Researcher: The target is a bacterial alpha/beta hydrolase fold-3 domain-containing protein: MDLQLLLYPMLDDRTLSHGPQDRGRLVWTPGANRAAWSAYLSHPAGQDEQRPYAVGARRDDLTGLAPAWIGVGDLDLFYDEDVDYARRLEAAGVAVELHVEEGMYHGADALPGTADAPSMVALRGRMAEAVRAAMQREPLDRS

The starting design is a 63-residue minibinder: GKRIRQYVEYFVIDLDDPDKKEIVVVEEDLGDDPSLLKPPKPPKVSPNLIPLIPNRIIVVDRV

Computed backbone of the complex, before any changes:
């Protein structure tokens, strides 16, 4: 795998509030996140979870993962967990690019009312460039 | 060569019954042309269900 491109990934079942920066007011809220995680896990979100791949943010060993491009809006409920994951990947020696889209709420790139906005067209262009760069990159394990 | 695959995960849940859930993964092969990246279309679901926001994953891998 030469690239994993992750757009506003849902990583942490412990994200149960708007937090001090008051994120997640639109589209994907703490209530929706709690309900989705609880349904996925078959127990209340935020409780003990020991299954090694059930919750992305709870993974301890990130070494050897593919180069990552991570995008998230600064209004997105997932902002803090996605920034943290990018930092953890970097600390594990994984090549990572983090793109924070100012003023973007969750899903704005895909929703009919906002998907064609100039900022979302530009975002998809950035994603395409990251993919193009990975298409041209030599695999590290072959050099 | 290399291929571009897009995986869009949808959490499809009944907000009135959160134990009734489905994860739908829509996979697309975009070939070798990243200019084909488009806004994903949510899956068609029963009227009682809500397709929740995509967790968009794009993978470049060797074939």
């Amino acid at each position: 795998m030469d690239l994993q491109l992750l757009l506003y990934p849902m990583l942490d079942d412990r994200t149960l509030s708007h937090g001090p920066q008051d994120r997640g007011r639109l589209v994907w809220t703490p209530g929706a996140n709690r309900a989705a995680w609880s349904a996925y896990l078959s127990h209340p979100a935020g409780q003990d979870e020991q299954r090694p791949y059930a919750v992305g943010a709870r993974r301890d060993d990130l070494t050897g993962l593919a180069p990552a491009w991570i995008g998230v809006g600064d209004l997105d409920l997932f902002y803090d967990e996605d920034v943290d994951y990018a930092r953890r990947l970097e600390a594990a020696g994984v090549a990572v690019e983090l793109h924070v889209e100012e003023g973007m709420y969750h899903g704005a790139d895909a929703l009919p009312g906002t998907a064609d906005a100039p900022s979302m067209v530009a975002l998809r262009g950035r994603m395409a460039e990251a993919v193009r760069a990975a298409m041209q990159r030599e695999p590290l394990d072959r050099s | 060569g290399k291929r571009i695959r897009q995986y869009v995960e949808y959490f499809v849940i009944d907000l009135d019954d959160p134990d009734k859930k489905e994860i739908v993964v829509v996979e697309e092969d975009l070939g070798d042309d990243p200019s084909l990246l488009k806004p994903p279309k949510p899956p068609k679901v029963s009227p009682n269900l809500i397709p929740l926001i995509p967790n968009r994953i794009i993978v470049v891998d060797r074939v």

What does the site look like?

Modeller: The binder's fourth strand pairs with target strand D2 to L7. A binder loop lies along the target helix spanning R124 to M135, and binder residues 52 to 55 sit near target Y8, W28 and H106. All the structures and outcomes here are computed predictions, judged at the interface, rather than measurements. Each step changes the template, meaning the best binder so far, and is compared with it.

Researcher: Start with I4Y, D32A and I58T. Binder I4 touches target V131 and M135, D32 grazes M135, and I58 pairs with L5.

Modeller: This is predicted to weaken binding. No reliable pose emerges, so the new contacts are unknown. Disturbing hydrophobic contacts is a possible cause.

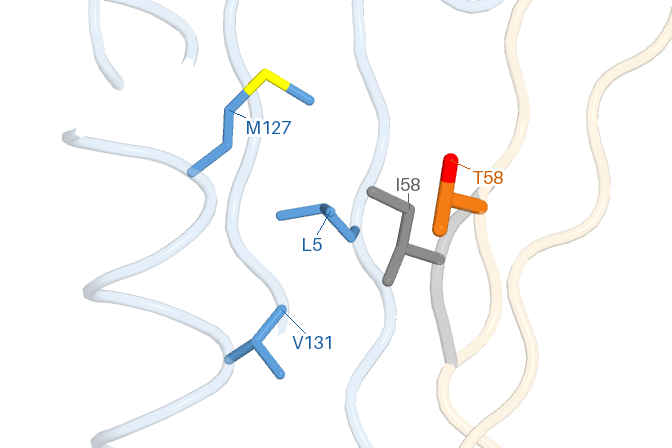
I58T beside target L5, M127 and V131, with the old side chain gray, the new one orange and the target blue. Only one of the repeated predictions is pictured each time, with dashes for its possible hydrogen bonds; the text follows the consensus of the predictions, so the two can differ.

Researcher: What about P54V and N55S? Binder P54 only brushes target Y8 and H106, while N55 rests on P9.

Modeller: The modelled interface improves greatly, and both substitutions enter the template. V54 nestles against target M10 and W28, and its backbone hydrogen-bonds to H106. S55 makes only light contact, while binder I53 gains target Y8. Replacing proline frees a backbone NH and may let the loop settle, though the two substitutions are not separated.

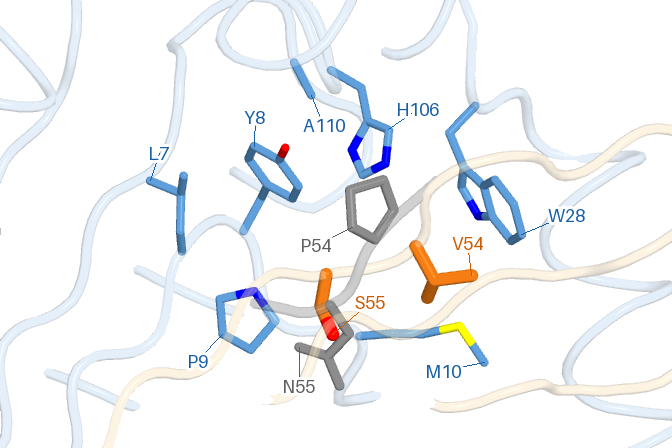
P54V and N55S with target Y8, P9, M10, W28 and H106.

Researcher: And K38P with R62N? Binder K38 grazes target R124; R62 forms a salt bridge with D2 and touches P139.

Modeller: Predicted binding is about the same, so the template stays. P38 still grazes target R124, and N62 only skims D2 and P139, suggesting that this salt bridge is dispensable.

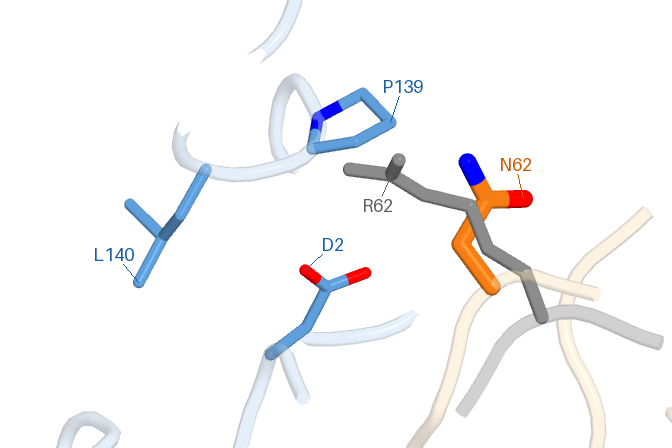
R62N with target D2 and P139.

Researcher: Next are K21H and L37Y. Binder K21 lightly touches target A35 and A39; L37 lies against M127 and A128.

Modeller: This is expected to be a weaker binder. H21 meets target A39, while Y37 hydrogen-bonds to R124 and R132 but leaves M127. The polar contacts may not repay the lost hydrophobic fit.

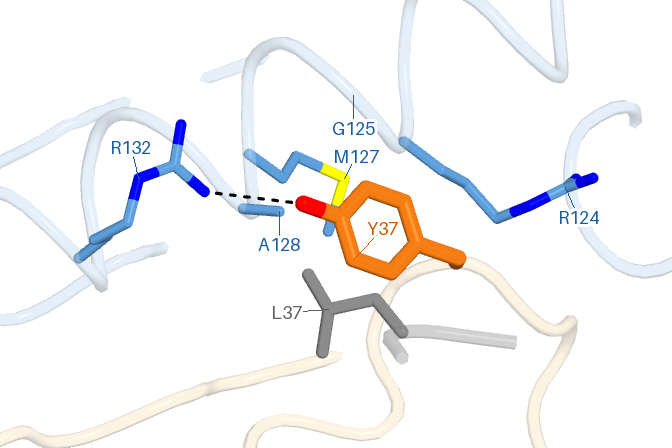
L37Y with target R124, M127, A128 and R132.

Researcher: How about F11M, P40R, I53P and V54K? Binder F11 contacts target W28, A35 and A36; P40 contacts A110; I53, Y8; and V54, M10 and W28.

Modeller: The modelled interface deteriorates sharply. M11 trades target A35 for A32, R40 hardly reaches A110, and P53 leaves Y8 for V27 and L111. K54 keeps valine's contacts, but puts a charge among hydrophobic groups. Any of these could contribute.

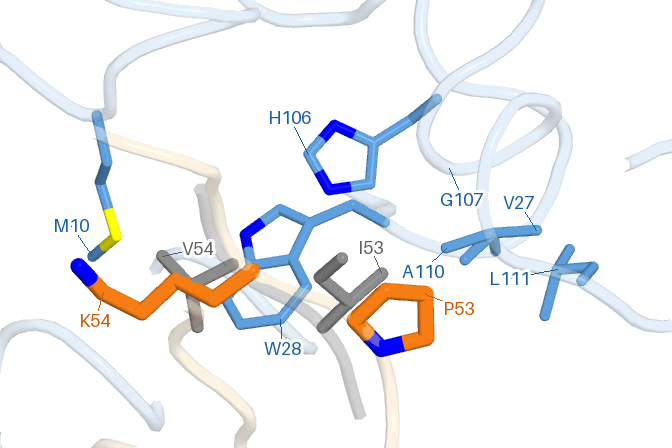
V54K and I53P with target M10, V27, W28, H106 and L111.

Researcher: Then K2R, K38R and I53A? Binder K2 salt-bridges target D2, touches M135 and hydrogen-bonds to the A134 and R137 backbones. K38 grazes R124, and I53 leans on Y8.

Modeller: They are predicted to weaken binding greatly. R2 retains the salt bridge and R38 remains peripheral. A53 keeps its backbone bond to target H106 but loses Y8, plausibly the main cost.

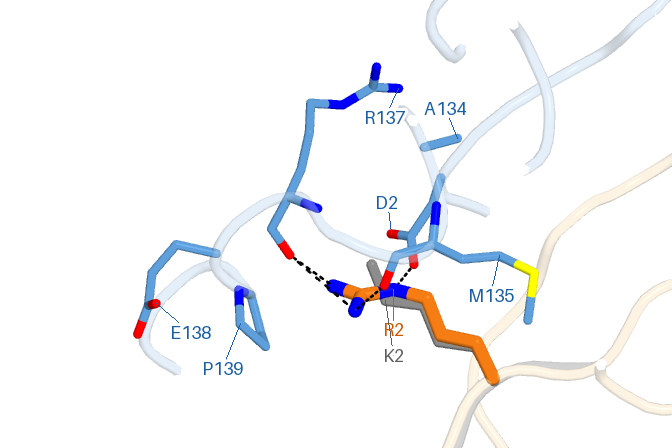
K2R with target D2, A134, M135 and R137.

Researcher: Take S35R, L37M, I53H and I58T. Binder S35 skims target R132, L37 touches M127 and A128, I53 meets Y8, and I58 pairs with L5.

Modeller: The modelled interface deteriorates. R35 has no stable partner, M37 loses target M127, H53 hydrogen-bonds to Y8, and T58 stays paired. Binder L52 also loses target W28, and binder R56 its side-chain contacts with L7 and M127. Thinner hydrophobic packing may outweigh the new bond.

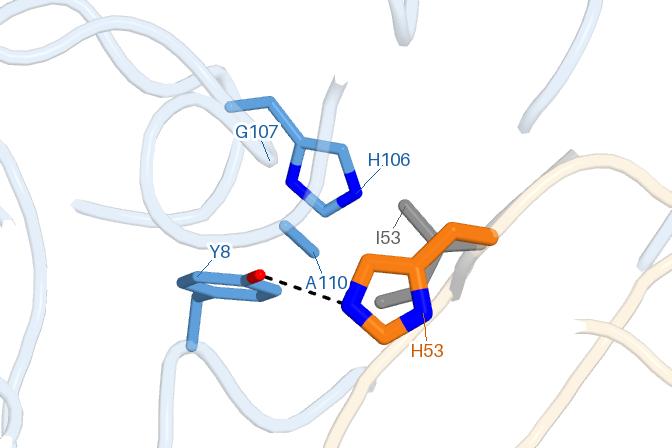
I53H with target Y8, H106 and A110.

Researcher: What if K2R and K38R come with I58Y? Binder K2 bridges to target D2, K38 brushes R124, and I58 sits on L5.

Modeller: That is expected to be a weaker binder. The arginines keep those contacts and Y58 reaches target M127, but binder R56 loses M127 and binder V60 loses A134 and M135. The ring may displace its neighbours. The larger drop when I53A accompanies the same arginines suggests that I53 matters.

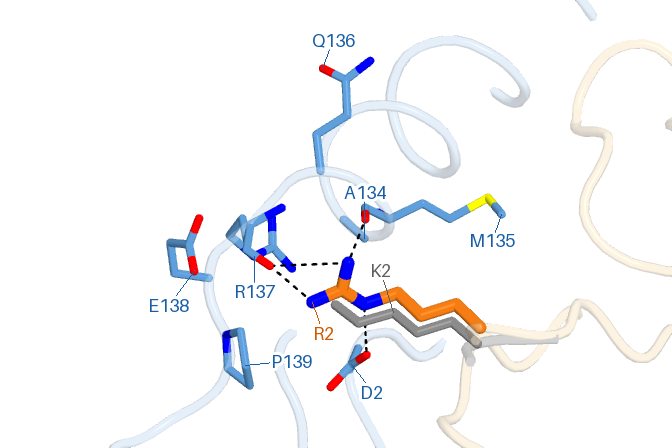
K2R with target D2, M135 and R137.

Researcher: And P34A with V54P? Binder P34 touches target A128, V131 and R132; V54 contacts M10, W28 and H106.

Modeller: Binding is predicted to weaken severely, and the binder cannot be placed with confidence. Restoring proline at 54 removes a backbone NH, which could break the bond to target H106.

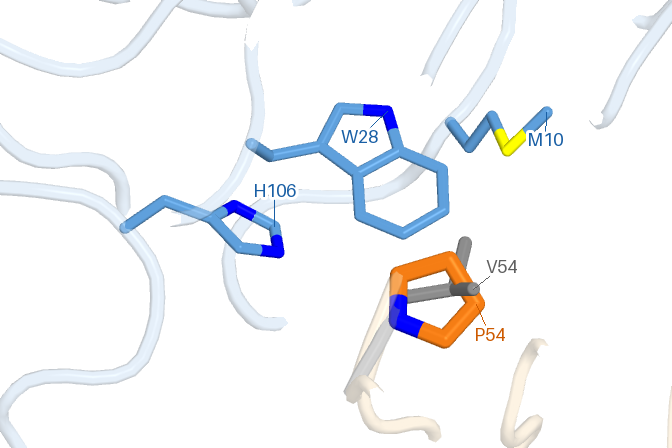
V54P with target M10, W28 and H106.

Researcher: Consider I53M, I57V, V60A and D61L. Binder I53 touches target Y8, and I57 touches L6. V60 sits among L3, V131, A134 and M135, while D61 hydrogen-bonds to the M1 backbone.

Modeller: This is expected to be a much weaker binder. M53 and V57 keep their partners, but L61 loses the hydrogen bond. A60 stays strand-paired yet gives up all its side-chain packing, so an underfilled hydrophobic patch is a likely contributor.

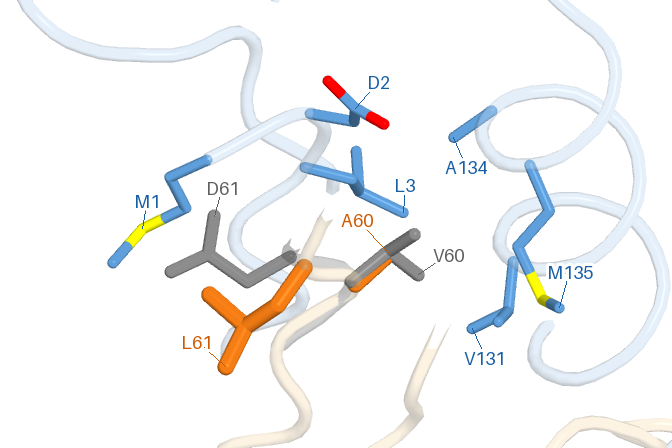
V60A and D61L with target M1, L3, V131, A134 and M135.

Researcher: What of E22R, P34A, L52P and V59T? Binder E22 has no stable contact, P34 lies on the target helix around V131, L52 touches W28, and V59 touches M1.

Modeller: The modelled interface holds level, and the template stays. R22 grazes target A39, A34 keeps only V131, and P52 and T59 retain their partners. Tolerance of P34A here points toward V54P as the trouble in their earlier pairing.

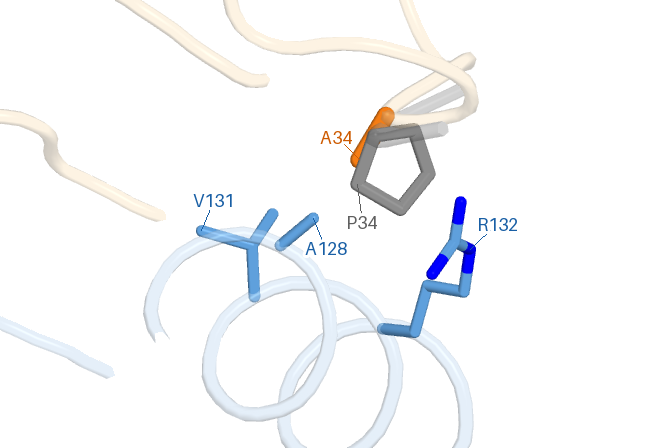
P34A with target A128, V131 and R132.

Researcher: Now K2H and I57V. Binder K2 has its salt bridge to target D2, and I57 rests on L6.

Modeller: Predicted binding is essentially unchanged, and neither is kept. H2 hydrogen-bonds to target D2 and touches M135, while V57 still meets L6. A hydrogen bond can apparently stand in for the charge pair.

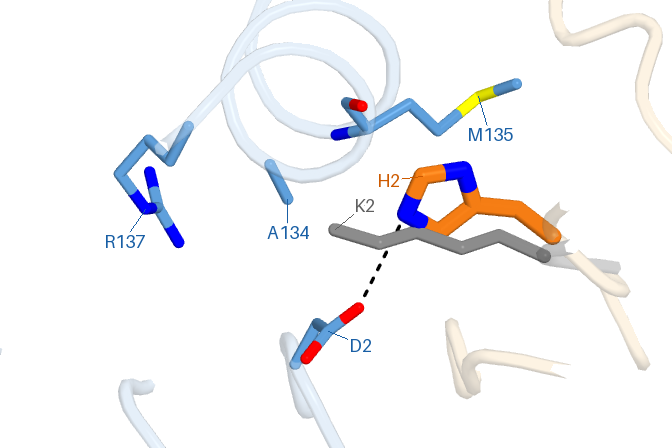
K2H with target D2 and M135.

Researcher: How do I4Y, V54R, V60Y and R62N fare? Binder I4 and V60 share target V131 and M135, V54 touches M10 and W28, and R62 bridges to D2.

Modeller: They are predicted to weaken binding greatly, leaving no trustworthy pose. Two tyrosines might crowd the shared patch, and arginine may suit the hydrophobic site at 54 poorly, but no contacts confirm this.

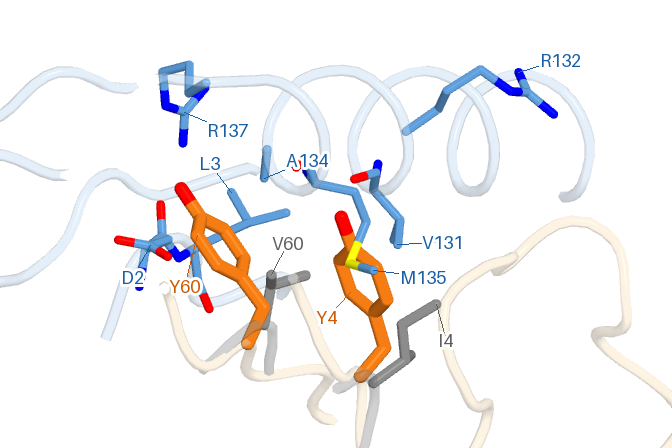
V60Y and I4Y, laid onto the earlier design's pose, with target L3, V131, A134 and M135.

Researcher: Next come E9P, K20R and V59T. Binder E9 and K20 make no lasting contact, and V59 touches target M1.

Modeller: This is predicted to strengthen binding and becomes the template. Binder P9 and R20 remain unengaged, and T59 keeps target M1. Binder S55 now hydrogen-bonds to the backbones of target Y8 and M10. The effect may be indirect, since contacts at the substituted positions do not explain it.

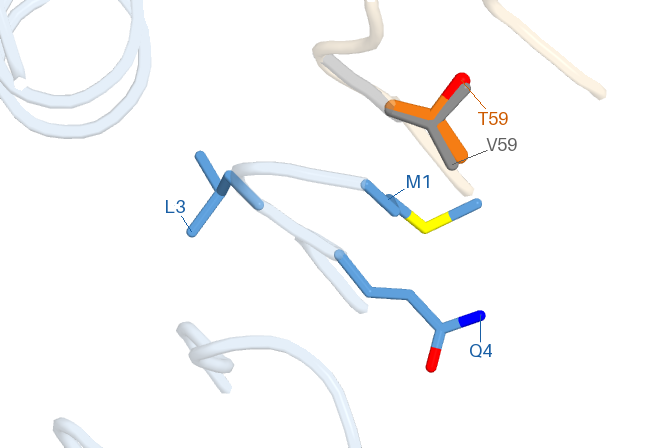
V59T with target M1, L3 and Q4.

Researcher: And K21N, P34A, S46P and L49Q? Binder K21 brushes target A35, and P34 touches A128, V131 and R132. Binder S46 and L49 lack stable partners.

Modeller: Expected binding is much the same, so the template stands. N21 grazes target A39, and A34 loses A128 but gains a backbone hydrogen bond to R132. Binder Y7 reaches target P52, and binder P9 and V25 reach target Y53, without evident net benefit.

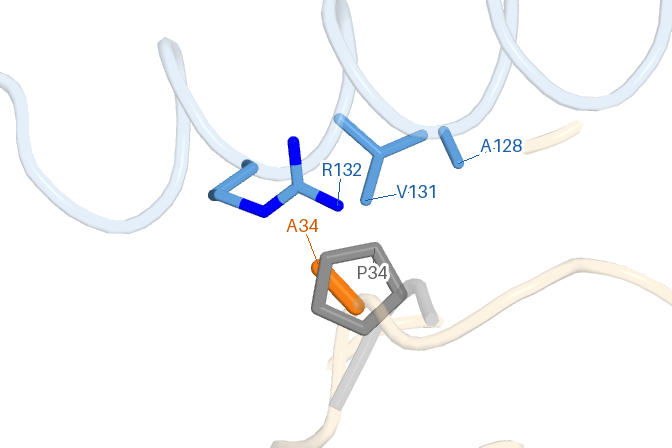
P34A beside target A128, V131 and R132.

Researcher: Suppose K21N and P34A come with Q6E and D19S. Binder K21 and P34 start with those same contacts, and Q6 and D19 have no steady ones.

Modeller: The modelled interface improves, and all four join the template. A34 keeps proline's partners, N21 skims target A39, and E6 and S19 stay unengaged. Binder R56 loses target M127. These contacts leave the gain unexplained.

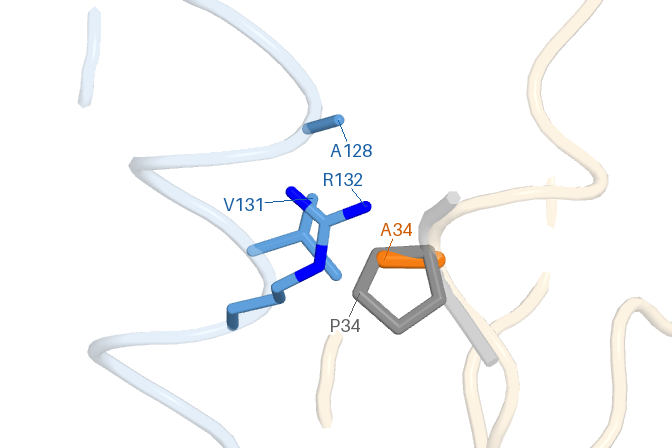
P34A near target A128, V131 and R132.

Researcher: What about G1K and V54I? Binder G1 has no regular partner; V54 contacts target M10, W28 and H106.

Modeller: Predicted binding holds steady, and neither is carried forward. K1 remains free and I54 reproduces valine's contacts, suggesting room for a slightly larger branched hydrophobic residue.

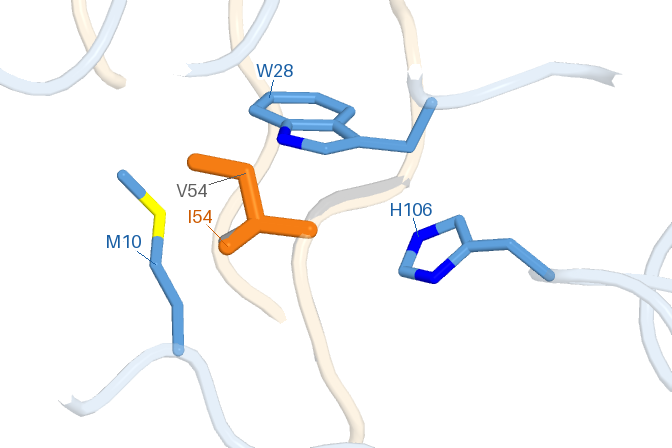
V54I with target M10, W28 and H106.

Researcher: Take F11L, L37N, I53M and I57V. Binder F11 lies on target W28, A35 and A36; L37 on M127 and A128; I53 on Y8; and I57 on L6.

Modeller: This is expected to be a weaker binder. L11, M53 and V57 keep those partners, but N37 disengages. Binder A34 loses target A128, and binder P39 loses A115 and R124. A polar residue at 37 probably loosens the surrounding loop.

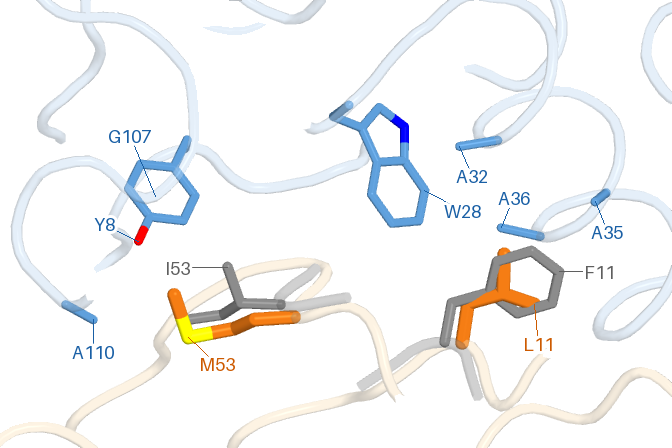
F11L and I53M with target Y8, W28, A35, A36 and A110.

Researcher: And F11V, L37W and I53Y? Binder F11 again starts on target W28, A35 and A36, L37 on M127 and A128, and I53 on Y8 with a backbone bond to H106.

Modeller: The modelled interface deteriorates markedly. V11 retains only target A36, W37 shifts to R124, and Y53 hydrogen-bonds to Y8 but loses H106. Binder A34 and P39 shed contacts too. Valine may be too short, and the two aromatics too bulky.

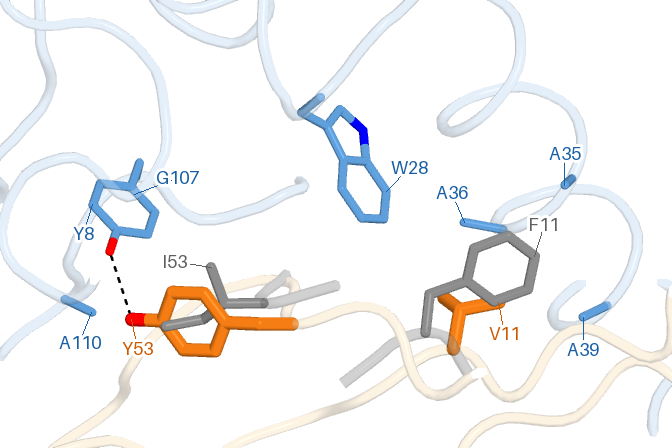
I53Y and F11V with target Y8, W28, A35 and A36.

Researcher: Which design is best overall?

Modeller: The template carrying P54V, N55S, E9P, K20R, V59T, Q6E, D19S, K21N and P34A. It has a confidently predicted interface and is expected to be a much stronger binder than the start: GKRIREYVPYFVIDLDDPSRNEIVVVEEDLGDDASLLKPPKPPKVSPNLIPLIVSRIITVDRV

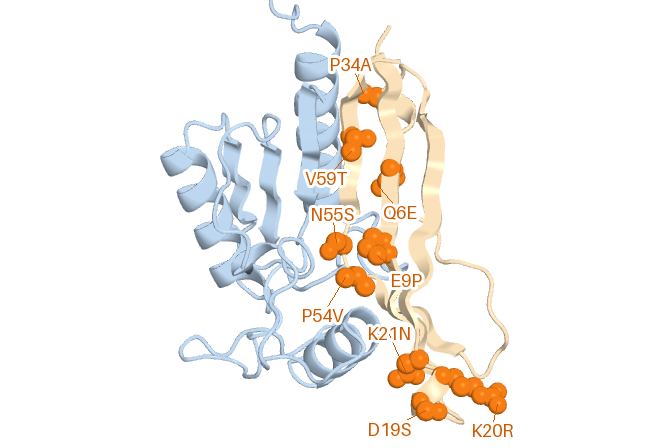
The whole final complex, with the target pale blue, the binder pale orange and side chains that differ from the start as orange spheres.

Researcher: So what does this target want from a binder?

Modeller: The predictions favor a strand at binder 56 to 60 paired with target D2 to L7, supported by well-fitted hydrophobic side chains. That means isoleucine at 58 against target L5, and valine at 60 with isoleucine at 4 against V131 and M135.

They also favor isoleucine at binder 53 on target Y8, and valine or isoleucine at 54 on M10 and W28, both with backbone bonds to H106. Serine at 55 can bond to the target backbone nearby. Leucine at 37 suits target M127 and A128, and phenylalanine at 11 spans W28, A35 and A36. Binder positions 2, 34, 59 and 62 look more forgiving.

Because substitutions come in groups, these preferences are inferences. The predictions argue against proline or a positive charge at 54, alanine at 53 or 60, a small polar residue at 37, and large aromatics at 4, 37, 58 or 60. They generally favor keeping hydrophobic fit over trading it for extra hydrogen bonds.